# Fitting a helical minibinder to a Staphylococcus aureus toxin domain

This site posed a problem of mixed chemistry. A small hydrophobic patch of leucine, methionine, isoleucine and tyrosine lay among arginines, lysines and loops with exposed backbone. A binder had to cover the nonpolar surface while finding partners for the polar groups it cut off from water. The target was a bacterial toxin 35 domain-containing protein from Staphylococcus aureus, and the binder was an 88-residue minibinder.

Target sequence, possibly a single domain of the protein: MQLKHMKKATQTAIKTKSFGKVLPSVANLGVNKRKHILASKHNWNKVTKNNWKDVSKVMSHVMRYGKQSRYKKSAYQKTLVMSGRTVVITYTRKNGNIYISNGWVK

Starting binder sequence: SKEVAEIEAKIAEIEYLLNGVKSGKLDPEYTLDKVYWRIMAAQDYLDNKKFTPEEKAYYEQKLQELDEQLKPLYAEQNKRQAAQQQQQ

Folding the sequences together gives this model.
């Protein structure tokens, strides 16, 4: 099962703060969406510093490595365990494009 | 059908890119996000075009297998990037 290898890659990324480049679908989020995602109720401080530079790199990591499943209605989610916590990114897809809706740490 | 020919072509493109990275012919820094995007686009095509339930299940599994091939390649690239940053 590849999950064990992904867990080690995620642990390394956290330890070294080397998450790779921010994906366009995350980088292009507007100010209001960024504020919503960064709200303290979303618990980003459990896995990284709660600022957009750091959170956007974590979000991109979760989009690259996370497990895709259906979310409510026509939305999708990607989930990944980081630092013992599950990170969730929700999004929709249209015409091959990804539209991030939200993100949080369980 | 036209849809089957198109999804097969999309899968062949993804396989080409993955094989190029695995063989060292393509640079993972510039290629892996293309694979990521192309898998998502192929999944979107599969969801939005007319396929039989059997075809959809078959191609969903093929795309999932390609996504599973992508993740170890990302992990190796992330390890290289982490080592490079520590040296700088």
């Amino acid at each position: 099962m590849q999950l064990k290898h992904m867990k080690k890659a995620t642990q390394t990324a956290i330890k070294t703060k080397s998450f790779g480049k921010v994906l366009p679908s995350v980088a292009n989020l507007g100010v209001n969406k960024r504020k919503h995602i960064l709200a303290s109720k979303h618990n980003w401080n459990k896995v990284t510093k709660n600022n957009w530079k750091d959170v956007s790199k974590v979000m991109s990591h979760v989009m690259r490595y996370g497990k895709q499943s259906r979310y409510k209605k026509s939305a999708y989610q990607k989930t990944l365990v980081m630092s013992g916590r599950t990170v969730v990114i929700t999004y929709t897809r249209k015409n091959g494009n990804i539209y991030i809706s939200n993100g949080w740490v369980k | 059908s036209k849809e089957v020919a198109e999804i097969e072509a999309k899968i062949a493109e993804i396989e080409y890119l993955l094989n190029g990275v695995k063989s060292g012919k393509l640079d993972p820094e510039y290629t892996l996000d293309k694979v990521y995007w192309r898998i998502m686009a192929a999944q979107d095509y599969l969801d939005n075009k007319k396929f039989t339930p059997e075809e959809k299940a078959y191609y969903e599994q093929k795309l999932q297998e390609l996504d599973e091939q992508l993740k170890p390649l990302y992990a190796e690239q992330n390890k290289r990037q982490a080592a490079q940053q520590q040296q700088q």

Structures and binding changes were computed, not measured, with each outcome reflecting how a prediction model rated the variant's interface.

At the start, binder helix 2 laid Y36 and M40 across the patch formed by target L23, M63, Y91 and I98. On either side, binder D33 and D47 formed salt bridges with target R64 and R93, respectively. Binder helix 3 set K71 and Y74 against target Y65 and ran on toward target T16. Each trial applied script-chosen substitutions to the best design so far, called the parent.

## The edge of the hydrophobic patch and target R64

In trial 1, W37Y + A82V made the modelled interaction much stronger. On helix 2, W37 had hydrogen bonded to the backbone of target G96. Y37 instead packed against target L23, P24, S25 and I98 and hydrogen bonded to both the side chain and backbone of S25, while binder A41 settled against target G96. On helix 3, V82 kept alanine's contact with target T16 and also reached target T12.

Tyrosine plausibly suited this edge because its ring covered nonpolar surface while its hydroxyl found a polar partner, although the two substitutions were not separated. Both were carried forward in the new parent.

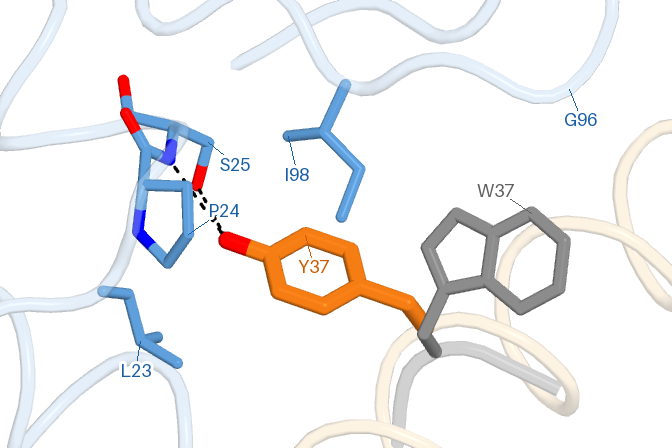
W37Y, with the old side chain in gray, the new one in orange, and target L23, P24, S25, G96 and I98 in blue. Here and below, any dashes link polar atoms that lie close in one sampled model; some don't hold up in repeat predictions, and the text doesn't count them.

Trial 2 introduced D33M + P72K, and predicted affinity decreased sharply. M33 still lay against target L23 and added target P24, but it could not replace aspartate's salt bridge to target R64. On helix 3, P72 had grazed target M6, whereas K72 found no lasting partner. Binder Y37 also came away from target L23, and binder M40 from target Y91. New salt bridges elsewhere did not compensate, suggesting that the lost charge pair or the disturbed packing mattered more.

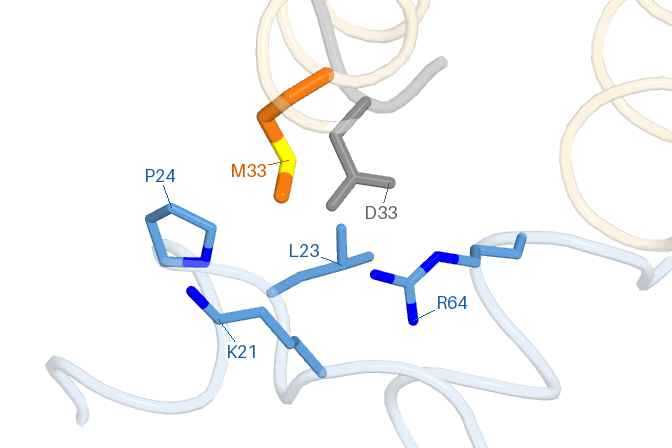
D33M beside target K21, L23, P24 and R64.

With D33Y + N78Q, trial 3 came out far behind in the prediction. In the parent, D33 paired with target R64, and N78 on helix 3 hydrogen bonded to the backbone of target S18. Tyrosine removed the charge, and glutamine lengthened the amide side chain by a carbon. The variant could not be placed reliably on the target, so its new contacts were unknown.

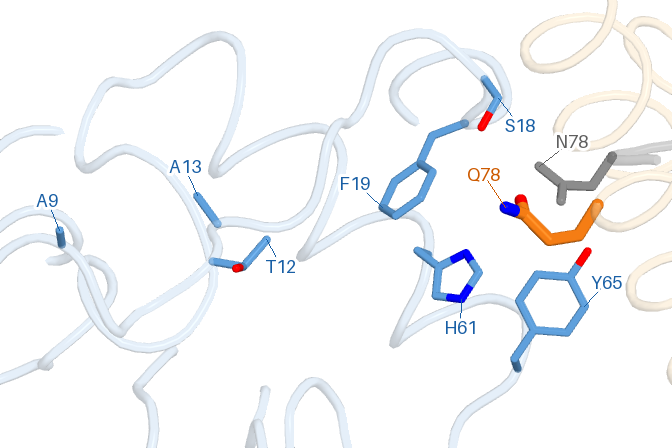
N78Q among target residues including T12, S18, F19 and Y65.

The trial 4 variant, D33L + N78H, was expected to be a much weaker binder. It too lacked a trustworthy bound arrangement. Leucine resembles aspartate in shape but offers no charge to target R64, while histidine replaced the amide that had bonded to target S18. Loss of the acid was common to trials 2 through 4, making it a likely cause, though never an isolated one.

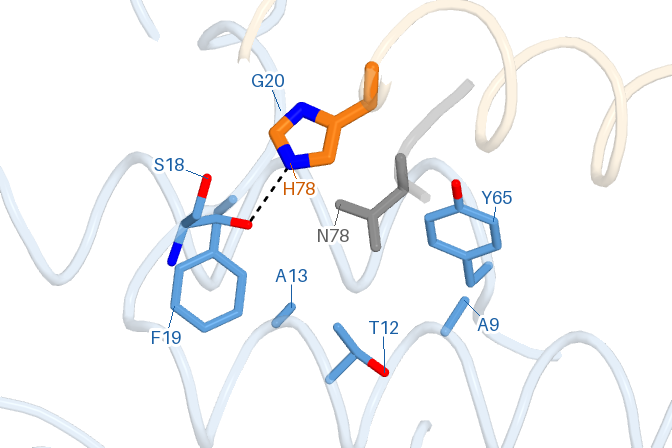
N78H with nearby target residues including S18, F19, G20 and Y65.

## The aromatic center and its polar flanks

Trial 5 combined D47Y + E68L + K71W and was predicted to destabilize the complex severely. D47 on helix 2 had engaged target Y76 and R93. On helix 3, E68 had no regular partner, but K71 lay along target M6 and Y65 and hydrogen bonded to the backbone of target G66. Lysine offers a flexible nonpolar stem with a polar tip, which a bulky indole may have imitated poorly. No dependable model of the complex emerged to test that idea.

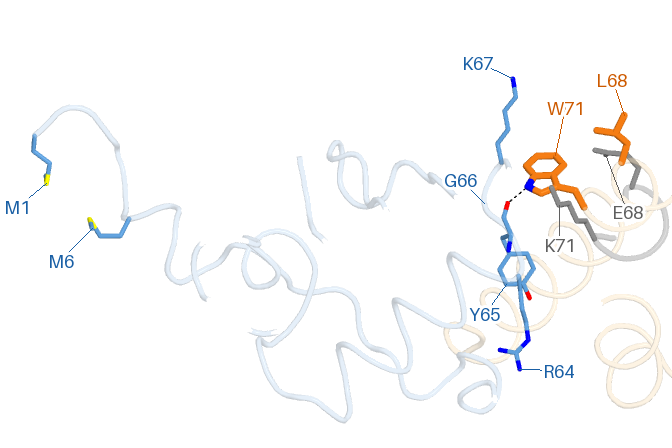
K71W and E68L near target M6, R64, Y65 and G66.

Y36V + Y37L, in trial 6, weakened the modelled interaction. Y36 had spanned target L23, M63, R64 and I98, whereas V36 reached only R64. L37 retained target I98 but gave up the L23 to S25 stretch and its hydrogen bonds. The binder shifted, and its Q43 lost hydrogen bonds to target Q68 and R93. The smaller aliphatic side chains apparently could not fill the space that the rings had occupied.

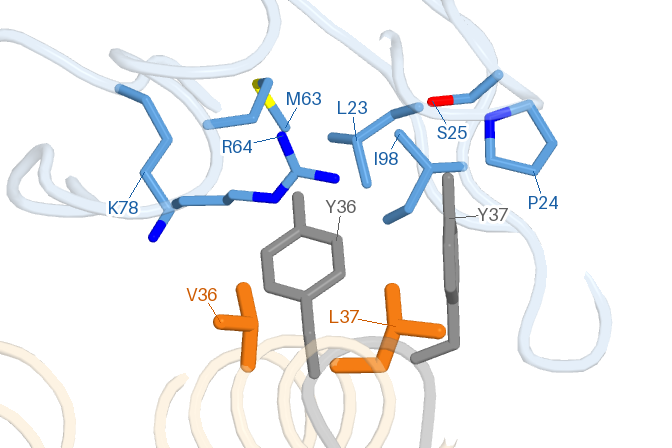
Y36V and Y37L facing target L23, P24, S25, M63, R64 and I98.

Trial 7 tested Y36I + Y37V, and predicted affinity fell steeply. I36 only skimmed target M63, R64 and K78, and V37 only skimmed target R93, G96 and I98. The binder moved again, with its D44 letting go of target G96. Both replacements are short and branch next to the backbone, so the result suggested that hydrophobicity without reach was insufficient here.

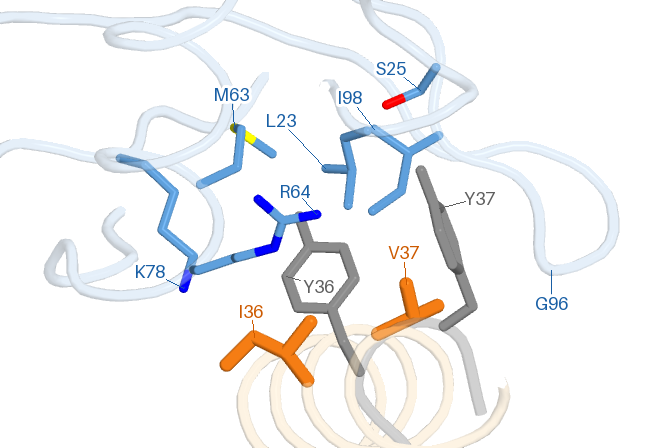
Y37V and Y36I with target L23, S25, M63, R64, G96 and I98.

In trial 8, D47E + A75F + Q81L finished far behind the parent in the prediction. The longer E47 paired with target R70 in place of target Y76 and R93. On helix 3, the backbone of A75 had hydrogen bonded to target Y65, which F75 merely brushed. L81, like the glutamine before it, stayed at the fringe of the target loop around S18, and binder N78 lost its bond to that loop. A large ring at position 75 may have hindered the close approach of helix 3, but its share of the loss was unresolved.

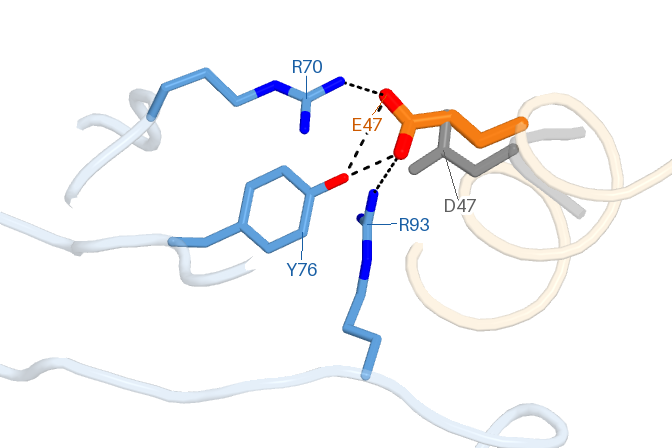
D47E alongside target R70, Y76 and R93.

The modelled interaction became much weaker with K71E + P72K in trial 9. The binder's placement was too uncertain to assign new contacts. Glutamate cannot donate a hydrogen bond to the target G66 backbone as lysine could, which offered one explanation. However, P72K, replacing a proline in slight contact with target M6, had also featured in trial 2 and could have contributed both times.

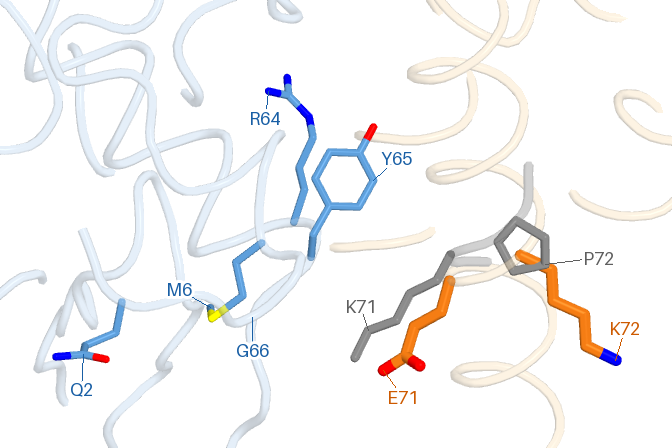
K71E and P72K near target Q2, M6, R64, Y65 and G66.

Trial 10, Y37W + D44E, brought a large decrease in predicted affinity. The restored tryptophan rested on target G96, abandoning tyrosine's packing and its bonds to target S25. Further along helix 2, D44 had hydrogen bonded to the backbone of target N95 and G96, while E44 kept only the packing against target R93. This agreed with a preference for tyrosine at 37, and also suggested that the target loop fitted the shorter acid.

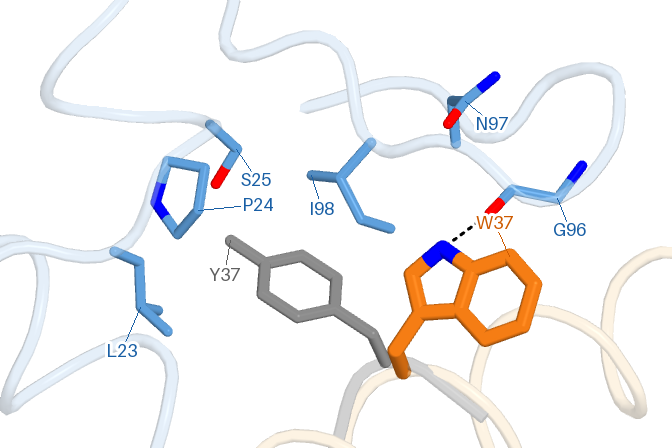
Y37W among target L23, P24, S25, G96, N97 and I98.

## Helix 3 along target Y65 and the S18 loop

For trial 11, D33T + Y74E gave a design expected to bind far more weakly. The parent had approached target R64 from both helices, with D33 supplying an opposite charge and Y74 packing against target R64 and Y65. The substitutions removed that acid and that ring together. No credible binding geometry resulted, so the new glutamate apparently did not make up for them.

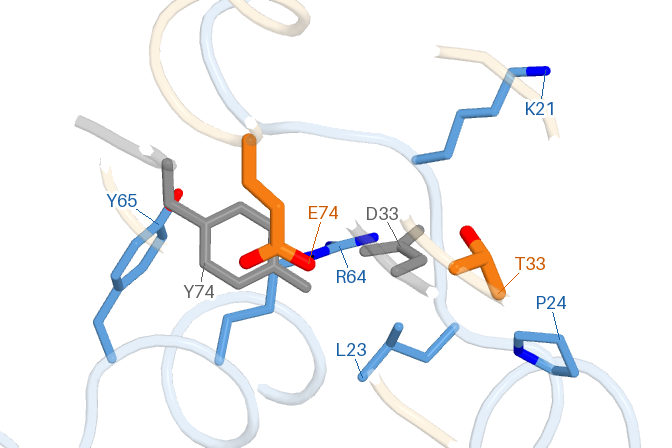
Y74E and D33T with target K21, L23, P24, R64 and Y65.

E68L + Q85M, tested in trial 12, was predicted to destabilize the complex greatly. Position 68 remained without a consistent partner. Near the end of helix 3, M85 packed against target K17, where glutamine had only grazed target S18. Binder D47 gained a salt bridge to target R70, but hydrogen bonds disappeared between binder Q43 and target Q68 and between binder N78 and target S18. Those indirect losses may have outweighed the gains.

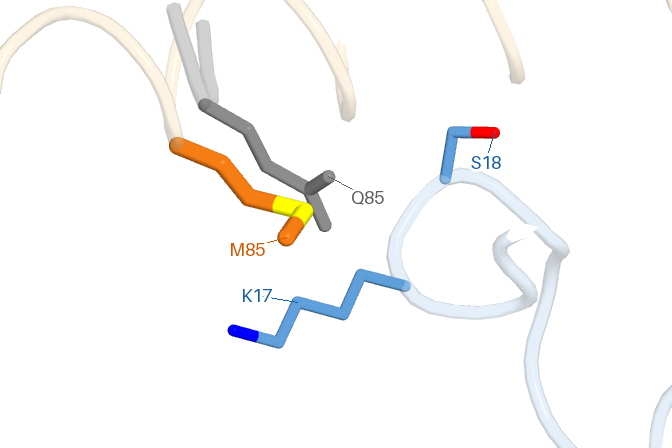
Q85M next to target K17 and S18.

Trial 13 paired E68F + Q81V and came out far behind in the prediction. F68 engaged the target no more than glutamate had, and V81 kept only a glancing contact with target S18. Binder Q43 again lost its bond to target Q68, but the contacts did little to explain so large a drop. Neither hydrophobic substitution had gained any firm packing.

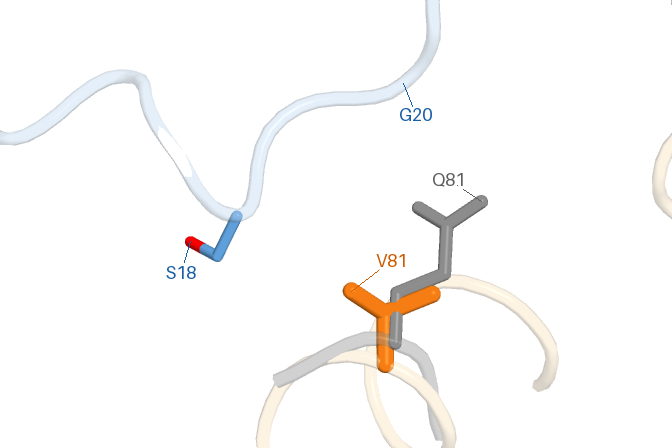
Q81V beside target S18 and G20.

## The patch and the surrounding loops

In trial 14, Y36F + K62R + N78H increased predicted affinity. F36 covered target L23, M63, R64 and I98 just as tyrosine had, suggesting that the hydroxyl was unnecessary on this largely nonpolar surface. H78 exchanged asparagine's bond to the target S18 backbone for packing against target F19. Position 62 on helix 3 had no persistent contact before or after, and binder K71 now sat near the like charge of target K78.

The gain could not be assigned to one substitution, but the presence of H78 here pointed further toward D33L as the problem in trial 4. All three substitutions passed into the new parent.

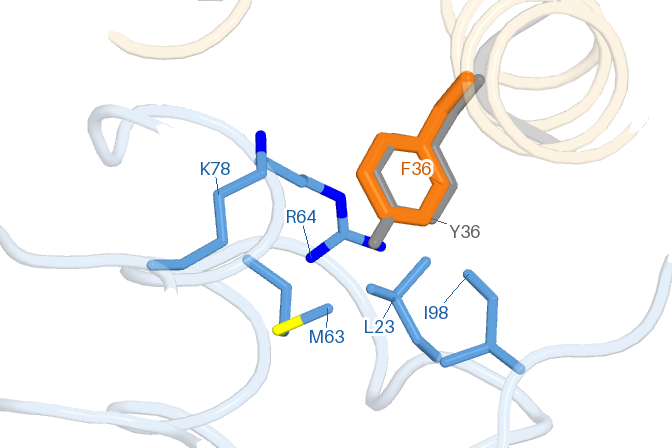
Y36F facing target L23, M63, R64, K78 and I98.

Trial 15, A41L + Q85N, left the modelled interaction essentially unchanged. On helix 2, L41 rested on target G96 as alanine had, so its extra carbons found no additional partner. N85 traded glutamine's packing on target K17 and S18 for a hydrogen bond to S18, and binder A75 picked up target H5. The changes appeared tolerated, and the parent was kept.

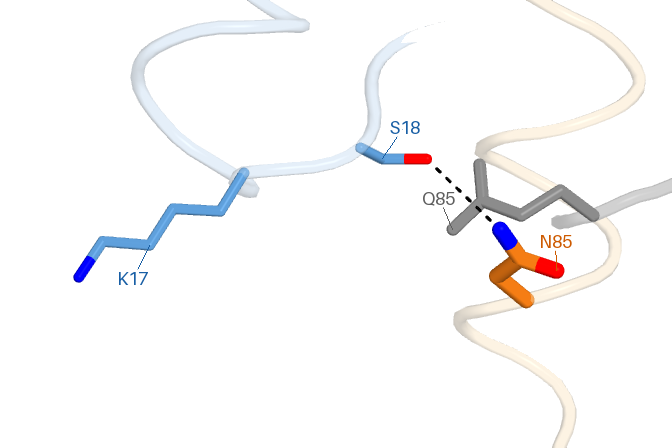
Q85N near target K17 and S18.

With Y37S + K71P, the trial 16 design was expected to be a weaker binder. Serine retained a hydroxyl but made no sustained contact, presumably being too short to reach target S25. P71 packed against target M6 and Y65 and removed the like-charge pairing with target K78, but lost the bond to target G66. Binder D33 and F36 also lost packing on target L23 and R64, respectively. Any relief of repulsion seemed too small to cover these losses.

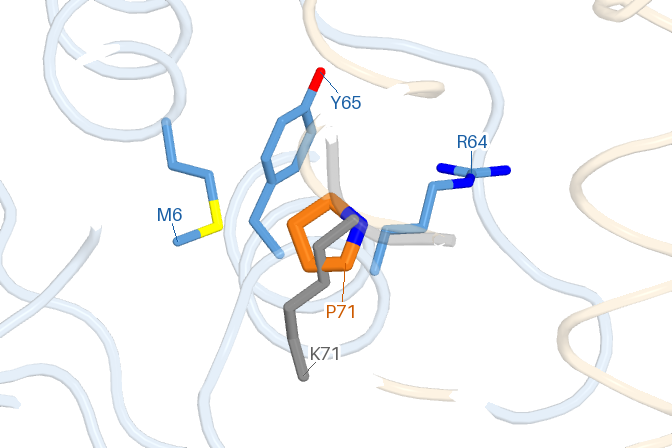
K71P with target M6, R64 and Y65, the old binder superimposed on the new pose.

Trial 17 introduced A41S + D47F + Q85Y, and predicted affinity stayed about level. S41 maintained contact with target G96, while Y85 lost the packing on target K17 and S18. D47 had formed salt bridges with target R70 and R93 and a hydrogen bond to target Y76, whereas F47 only brushed target R70, S74 and Y76. The contacts did not explain why this cost so little, but the acid at 47 was evidently dispensable in this combination. The parent remained in place.

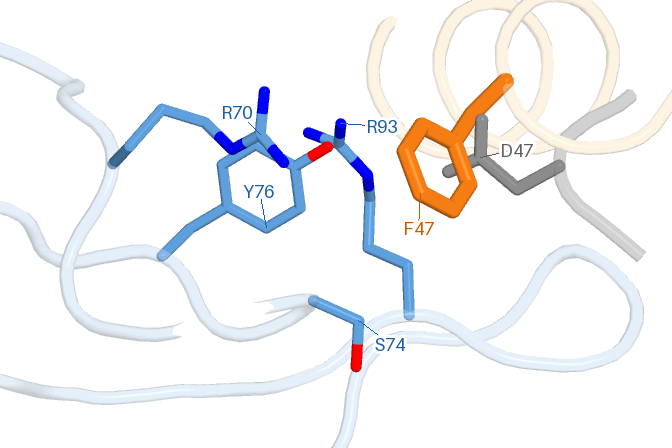
D47F among target R70, S74, Y76 and R93.

The modelled interaction weakened in trial 18, with Y74W + Q85N. W74 still lay against target R64 and Y65, but its backbone no longer hydrogen bonded to Y65. Binder K71 lost its bond to target G66, binder F36 and D44 lost some packing, and N85 had no stable partner. Since Q85N had been tolerated in trial 15, the larger ring at 74 was the likelier cause, perhaps by unsettling helix 3.

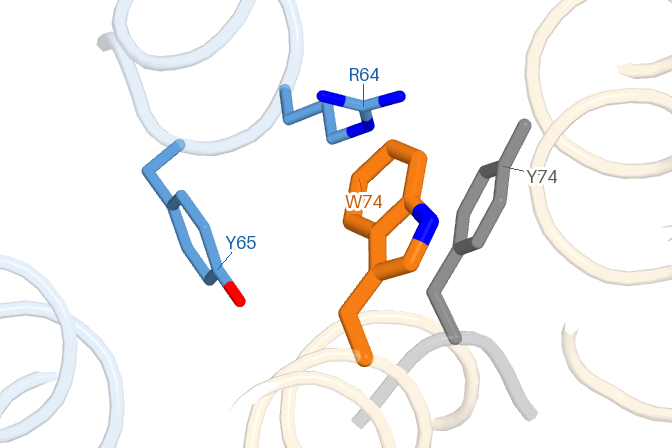
Y74W against target R64 and Y65.

In trial 19, Q77L + V82A was predicted to stabilize the complex. Position 77 on helix 3 made no lasting target contact as either residue. V82 had by now only grazed target S18, whereas A82 packed against target T16, and binder H78 gained packing and a hydrogen bond with target Y65. Leucine and alanine both favor helices, so better seating of helix 3 was a plausible explanation, though their effects were not separated. Both substitutions were kept.

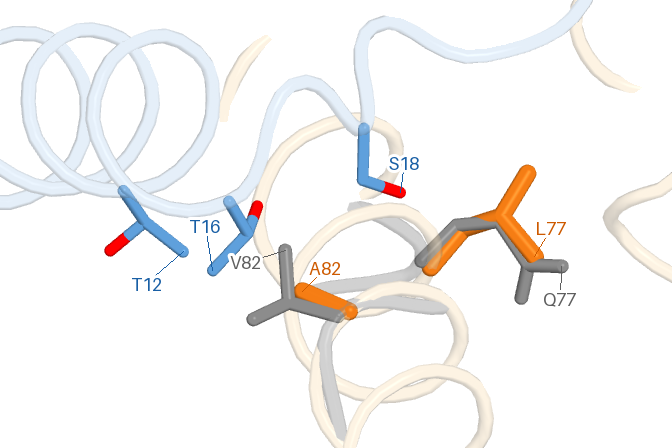
V82A and Q77L with target T12, T16 and S18, the old binder superimposed on the new pose.

## The interface as a whole

The trial 19 design was the best overall, far ahead of the start in the prediction and with a confidently modelled interface. It carried Y36F + W37Y + K62R + Q77L + N78H, position 82 having returned to alanine.

Final binder sequence: SKEVAEIEAKIAEIEYLLNGVKSGKLDPEYTLDKVFYRIMAAQDYLDNKKFTPEEKAYYEQRLQELDEQLKPLYAELHKRQAAQQQQQ

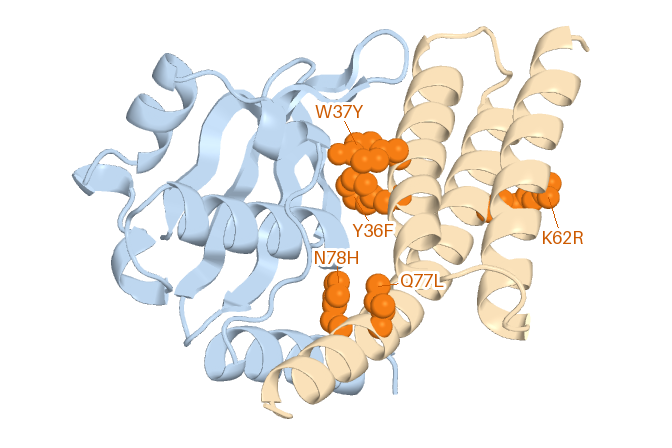
The final complex, with the target in pale blue, the binder in pale orange, and side chains that differ from the start as orange spheres.

On helix 2, the predictions favored neighboring aromatic rings with different jobs: phenylalanine at 36 to cover target L23, M63 and I98, and tyrosine at 37 to pack at the patch's edge and bond to target S25. Around them, they favored aspartate at 33 for target R64 and aspartate at 44 for the backbone of target N95 and G96. Binder M40 and Q43 added packing and hydrogen bonds but were never varied. Position 41 accepted several side chains, and position 47 tolerated phenylalanine in one combination.

On helix 3, the favored arrangement surrounded target Y65 with lysine at 71, tyrosine at 74, a small alanine at 75 and histidine at 78, while alanine at 82 met target T16.

The predictions disfavored designs that removed the acid at 33, shrank the rings at 36 or 37, put tryptophan at 37 or 74, lengthened the acid at 44, replaced K71 or P72, or added bulk at 75. Designs with hydrophobic residues at the peripheral positions 68 and 81 also fell behind. Because every trial changed several residues, these preferences were inferred from combinations, and were best supported where different substitutions pointed the same way.